The target was proto-oncogene tyrosine-protein kinase ROS from Rhizoctonia solani, possibly a single domain of it.

Target sequence: MDQSIRWAAPELLEGREAPTDKGDIYSLGMTILEVLTGSQPYAGIDALTALENIISGKLPERPEKYLPSGSKPADLLWSLLNDCWAYDPQQRPAAAKVQDKLGSLVAKFTQEFSAGV

Starting minibinder sequence: MFEAFFEFLLPNEGEEGFEERAEVMRRILISRRDELIAEGRANSPSVRTLELMIEALEEQIEERRQ

Here is the predicted structure of the unmutated complex.
Amino acid sequence: MDQSIRWAAPELLEGREAPTDKGDIYSLGMTILEVLTGSQPYAGIDALTALENIISGKLPERPEKYLPSGSKPADLLWSLLNDCWAYDPQQRPAAAKVQDKLGSLVAKFTQEFSAGV
Amino acid sequence: MFEAFFEFLLPNEGEEGFEERAEVMRRILISRRDELIAEGRANSPSVRTLELMIEALEEQIEERRQ
């Protein structure tokens, strides 16, 4: 059985589309979430419920321990992840946009540190 | 490119848990890259993104060992 269900875009799980670059972006977002938390997407939720969440468009909960609300880098990263998980594949960012946004954390982190007041 | 991303995620209390977290992160990224390649998606732009992230993380791990 395929153990990658939790990372798969809804259009893939429903069999509507073969793998695409936009489906890969959805999975990349889930991989970044996994890197953040050290846990699979929908941790603590059984596989059937996780599948139902993906198909219905219910997204993972924001992991406040790792992405505290009110932190600008954390808010930006969470926003990027939500963009990766757009239900409509056409609304998901291209890989270059994801790279640019992740790279811009460097610039924003440096500006906040430099402003150090 | 991804140095601040990993600095943000890795423990500031640093040596406690750094090696464990960094290794977990590395394995997650490599596993996803390898899955995409095995699925015939080696040319996906997401593979390149994962490769860049892996490179940045491995550089951070190596720097900490010095």

All structures and outcomes described here were computed predictions, and none was confirmed by experiment.

The first mutant was Arg32Glu+Arg41Met. In the binder's helix 2, Arg32 had hydrogen-bonded to target Ser27 and touched Thr31, while the loop residue Arg41 had lain against target Pro19 and Thr20 and formed salt bridges with Asp21 and Asp24. The pair was predicted to hinder binding severely, leaving the starting design as the incumbent. Glu32 and Met41 still touched the target but made no hydrogen bonds or salt bridges. Losing a positive charge beside the aspartates was a plausible cause, although neither substitution was isolated.

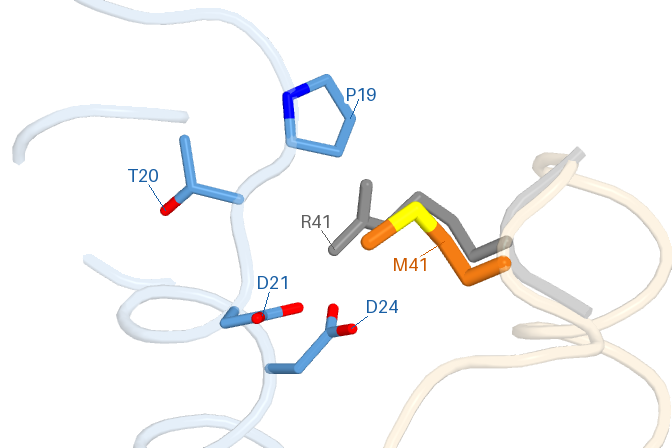
Arg41Met is shown with the old side chain in gray, the new one in orange, and target Pro19, Thr20, Asp21 and Asp24 in blue. Only one of the repeated predictions is pictured each time, with dashes for its possible hydrogen bonds; the description keeps to bonds found in a majority of the models.

Leu29Tyr+Arg41Val replaced the same salt-bridging arginine and a helix 2 leucine that had rested on target Val35. Set against the incumbent, its modelled binding was far inferior. Neither new residue could be placed reliably, so contacts offered no explanation.

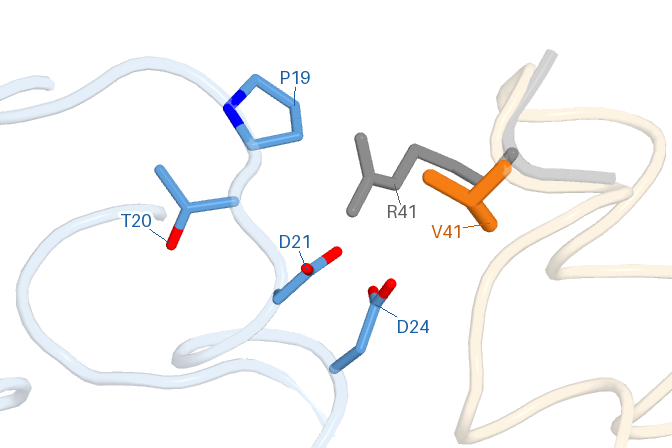
Arg41Val is shown with target Pro19, Thr20, Asp21 and Asp24.

Phe2Ile+Ala4Met altered the binder's N-terminal loop, where Phe2 had met target Gln99 and Leu102, and helix 1, where Ala4 had met target Val106. The predicted association was essentially unchanged, and the incumbent stayed. Ile2 kept only target Leu102 and Met4 kept Val106, suggesting that this patch accepted other nonpolar side chains.

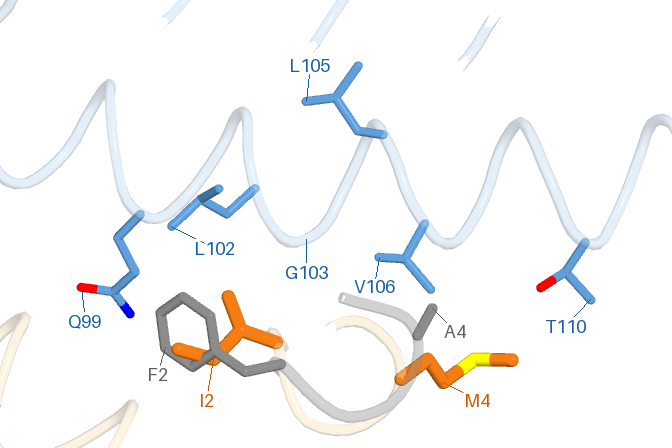
Phe2Ile+Ala4Met is shown with target Gln99, Leu102 and Val106.

Ser46Ala changed a helix 3 serine that had only grazed target Asp24, Ile25, Leu28 and Ala95. The mutant was predicted to associate more readily and became the incumbent. Ala46 and binder Arg41 both settled against target Asp24, although the arginine lost its hydrogen bond to the target's Thr20 backbone. Alanine favors helices and has no hydroxyl to desolvate, which may have allowed a closer fit.

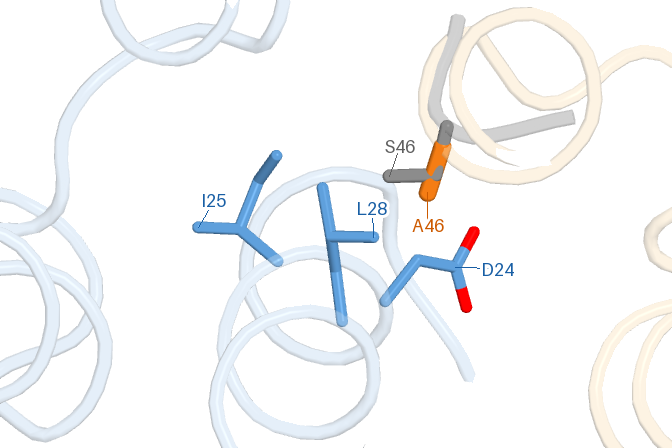
Ser46Ala is shown with target Asp24, Ile25 and Leu28.

Phe2Tyr+Ala22Ser added hydroxyls to the ring beside target Gln99 and Leu102 and to a helix 2 alanine with no persistent target contact. In the prediction, it likely lost to the incumbent on binding. Tyr2 retained target Leu102 but not Gln99, and Ser22 remained unengaged.

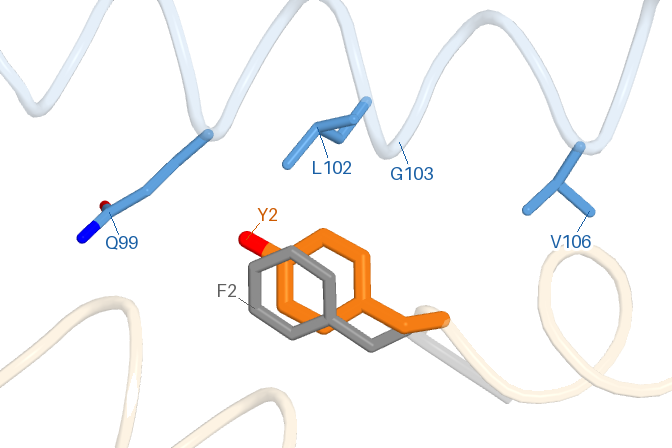
Phe2Tyr is shown with target Gln99, Leu102, Gly103 and Val106.

Phe2Tyr was then made alone, at the same contact with target Gln99 and Leu102. It was predicted to hinder binding and was discarded. The Gln99 contact again disappeared, but Phe2Ile+Ala4Met had shed it without penalty, so the polarity or added length of tyrosine seemed the likelier cause.

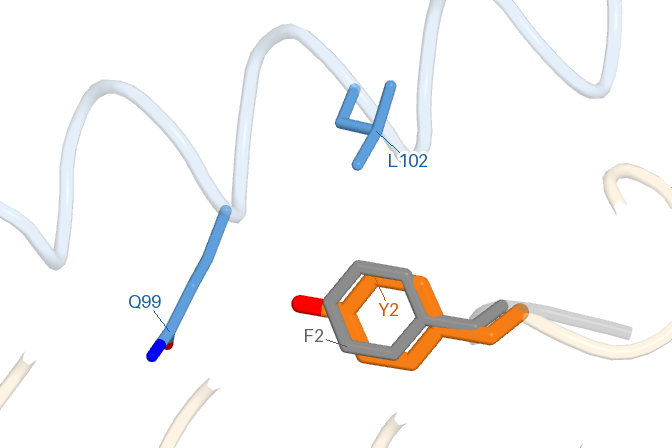
Phe2Tyr is shown with target Gln99 and Leu102.

Phe5Tyr+Pro45Ala changed a helix 1 ring lying against target Leu77 and Leu102 and a helix 3 proline touching target Asp21. Its computed binding was indistinguishable from that of the incumbent, which was retained. Tyr5 kept those contacts, reached target Ile32 and Val35, and hydrogen-bonded to the Ile32 backbone. Ala45 merely brushed target Ala95, and target Asp24 lost its packing with binder Arg41 and its hydrogen bond with Ser44. Gains and losses may have cancelled.

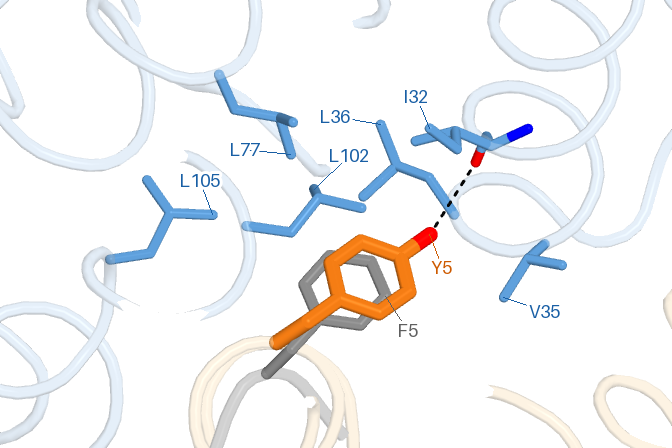
Phe5Tyr is shown with target Ile32, Val35, Leu77 and Leu102.

Pro45Arg+Thr49Met fell in helix 3, where Pro45 had touched target Asp21 and Thr49 had met target Leu28 and hydrogen-bonded to Gln99. Relative to the incumbent, it weakened the predicted association. Both new side chains reached target Ala95, and Met49 added Val98, but the hydrogen bonds to target Gln99 and from binder Ser44 to target Asp24 vanished. Extra packing apparently did not compensate.

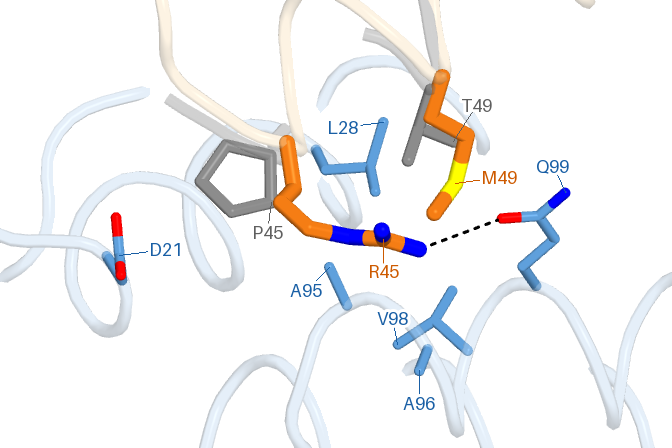
Pro45Arg+Thr49Met is shown with target Asp21, Leu28, Ala95, Val98 and Gln99.

Arg41His+Thr49Val replaced the binder's partners for the target aspartates and Gln99, respectively. The mutant was expected to associate less readily than the incumbent. His41 hydrogen-bonded to target Asp24 but formed no salt bridges, while Val49 touched target Leu28 and Ala95 but not Gln99. Either the largely neutral histidine or the missing hydroxyl could have been responsible.

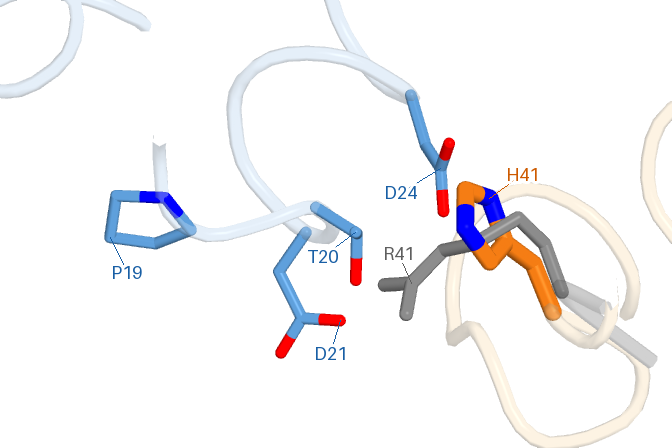
Arg41His is shown with target Pro19, Thr20, Asp21 and Asp24.

Phe5Tyr+Arg41Ala changed the ring on target Leu77 and Leu102 and the arginine paired with target Asp21 and Asp24. As modelled, it likely lost to the incumbent on binding. Tyr5 again bonded to the target's Ile32 backbone, though without touching Leu77, and Ala41 scarcely reached target Asp24. Because Tyr5 had been tolerated in another pairing, the missing salt bridges were the more probable cause.

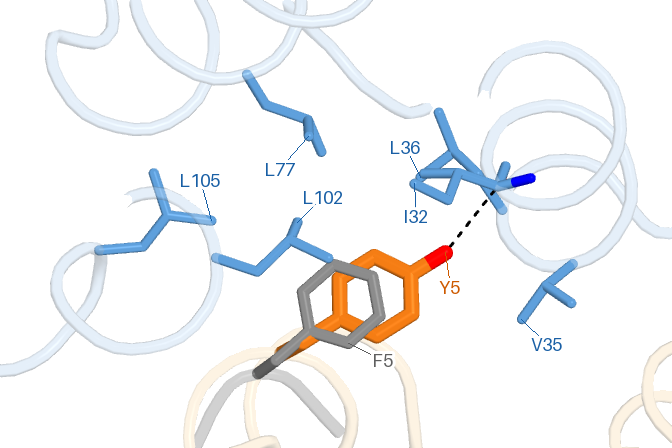
Phe5Tyr is shown with target Ile32, Val35, Leu77 and Leu102.

Met1Ser+Met25Val replaced the N-terminal methionine, loosely associated with target Gln99, Gly103 and Val106, and a helix 2 methionine resting on target Val35. The pair was predicted to help binding and was carried forward with Ser46Ala. Ser1 only brushed target Gly103, and Val25 kept Val35. Binder Phe8 exchanged target Phe109 for Leu77, and binder Leu9 gained target Val35. The smaller side chains may have let helix 1 seat better, but their contributions were not separated.

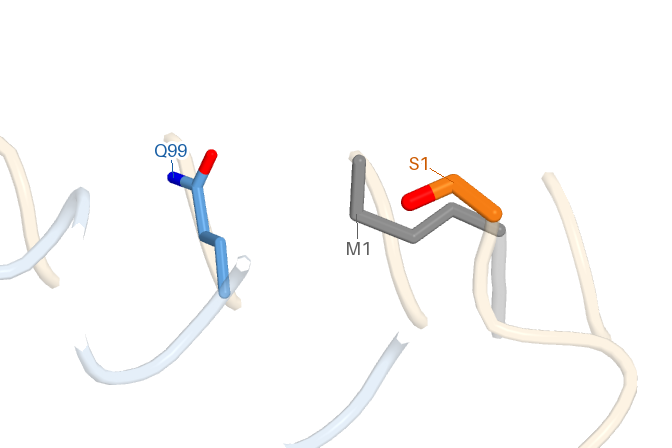
Met1Ser is shown with target Gln99.

Phe8Glu+Leu10Asp changed a helix 1 ring nestled among target Leu67, Pro73, Ala74 and Leu77, and a loop leucine with no lasting target contact. Its predicted binding was inferior to the incumbent's. Neither acid engaged the target, and binder Phe5 lost target Ile32 and Leu77 while binder Leu9 lost Val35. A carboxylate was probably ill suited to this nonpolar patch.

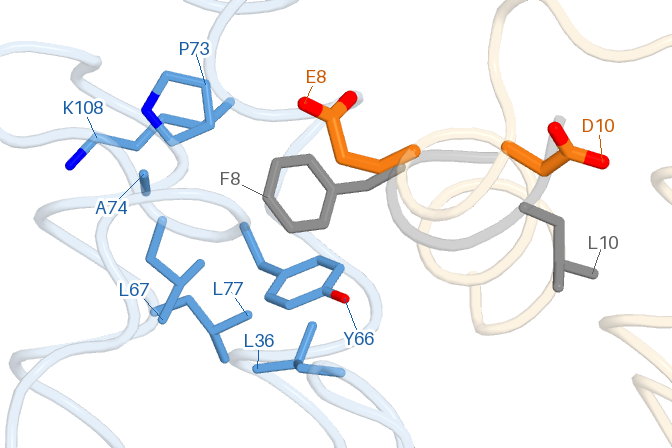
Phe8Glu+Leu10Asp is shown with target Leu67, Pro73, Ala74 and Leu77.

Ala4Ser+Leu50Lys altered helix 1 beside target Leu105 and Val106 and helix 3 beside target Leu28. It did not appreciably alter the modelled association and was not kept. Ser4 hydrogen-bonded to the backbone of target Leu105 and Val106. Lys50 touched target Leu28 and Thr31, its aliphatic stem perhaps standing in for leucine.

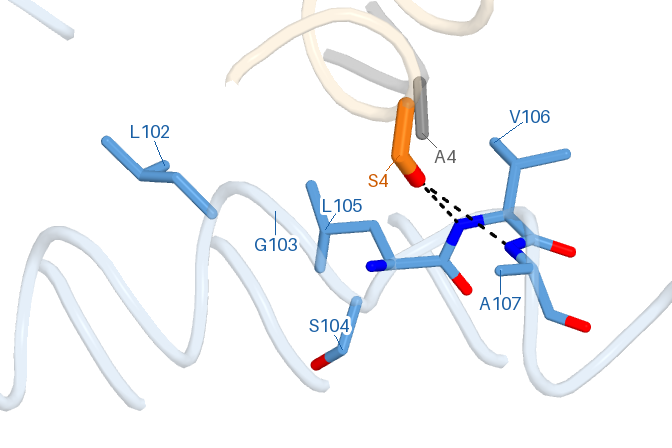
Ala4Ser is shown with target Gly103, Leu105 and Val106.

Phe2Met+Arg41His changed the residues facing target Gln99 and Leu102 and the target aspartates, respectively. The mutant was predicted to associate far less readily than the incumbent. Met2 preserved the contacts of Phe2, but His41 touched only target Pro19, and binder Phe5 and Phe8 lost some of their contacts. The absent salt bridges were again a likely contributor.

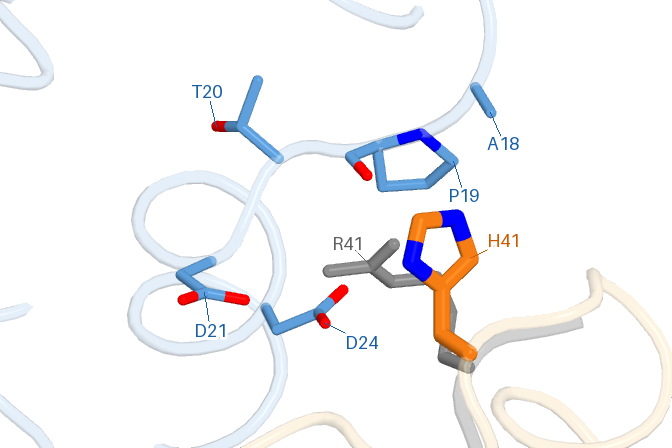
Arg41His is shown with target Pro19, Thr20, Asp21 and Asp24.

Ala4Gly+Ser31Arg removed the methyl against target Leu105 and Val106 and replaced a helix 2 serine with no stable target contact. In the prediction, it likely won on binding, and it became the incumbent. Arg31 formed a salt bridge with target Glu34. Gly4 made little contact, but binder Phe5 gained a backbone hydrogen bond with target Leu102, binder Glu7 reached target Val106, and binder Arg32 bonded to target Ser27. The charge pair, a closer approach of helix 1, or both could have explained the gain.

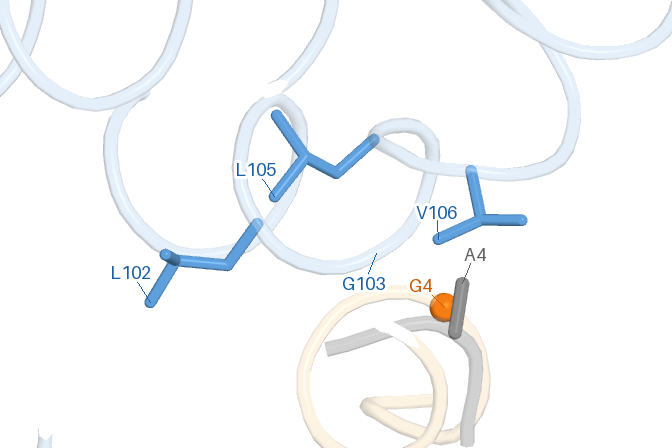
Ala4Gly is shown with target Leu102, Gly103, Leu105 and Val106.

Leu50Met replaced the helix 3 leucine on target Leu28. It was predicted to be binding-neutral and was not adopted. Met50 kept target Leu28 and added Thr31, perhaps offset by loss of the Phe5 backbone hydrogen bond and the Glu7 contact in the binder's helix 1.

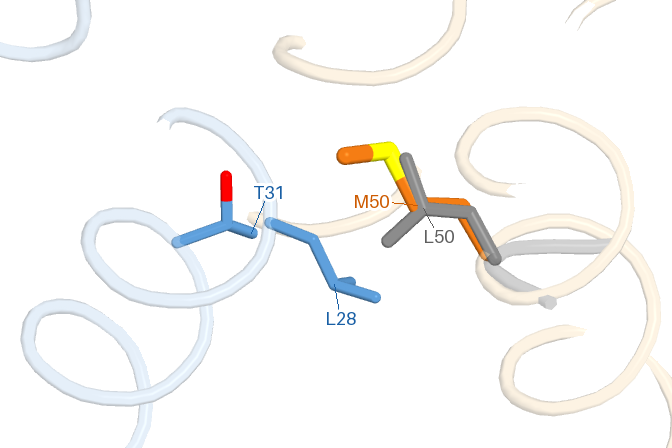
Leu50Met is shown with target Leu28 and Thr31.

The best design carried Met1Ser+Ala4Gly+Met25Val+Ser31Arg+Ser46Ala. Its interface was modelled with confidence, and its predicted binding was far better than that of the starting design.

Final sequence: SFEGFFEFLLPNEGEEGFEERAEVVRRILIRRRDELIAEGRANSPAVRTLELMIEALEEQIEERRQ

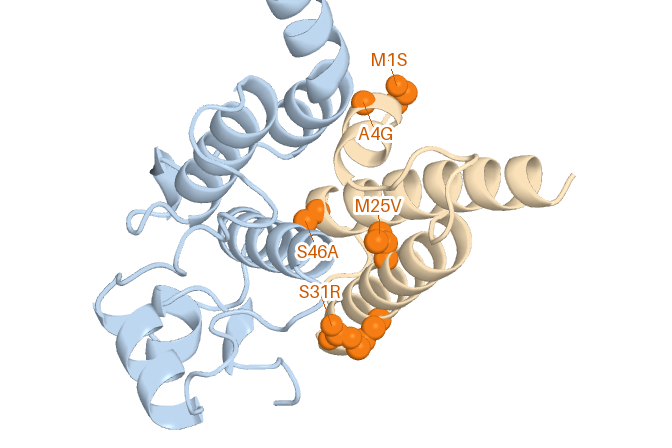
The final complex is shown with the target in pale blue, the binder in pale orange and the substituted side chains as orange spheres.

Overall, the predictions favored nonpolar packing combined with arginines facing the target's acidic residues. Binder Phe5 and Phe8 covered the hydrophobic surface around target Ile32, Leu67, Leu77 and Leu102, while binder Leu9, Val25, Ile28 and Leu29 surrounded target Val35. Arg41 paired with target Asp21 and Asp24, and Arg31 with target Glu34. Binder Arg21, Arg32, Ser44 and Thr49 supplied hydrogen bonds. Alanine was preferred to serine at binder position 46, smaller residues at 1, 4 and 25 were favored within pairs, and position 50 tolerated other long side chains. The predictions argued against tyrosine at 2, acids at 8 and 10 together, and pairs that removed the Thr49 hydroxyl. Most consistently, they disfavored every mutant lacking Arg41, although that residue was never substituted alone.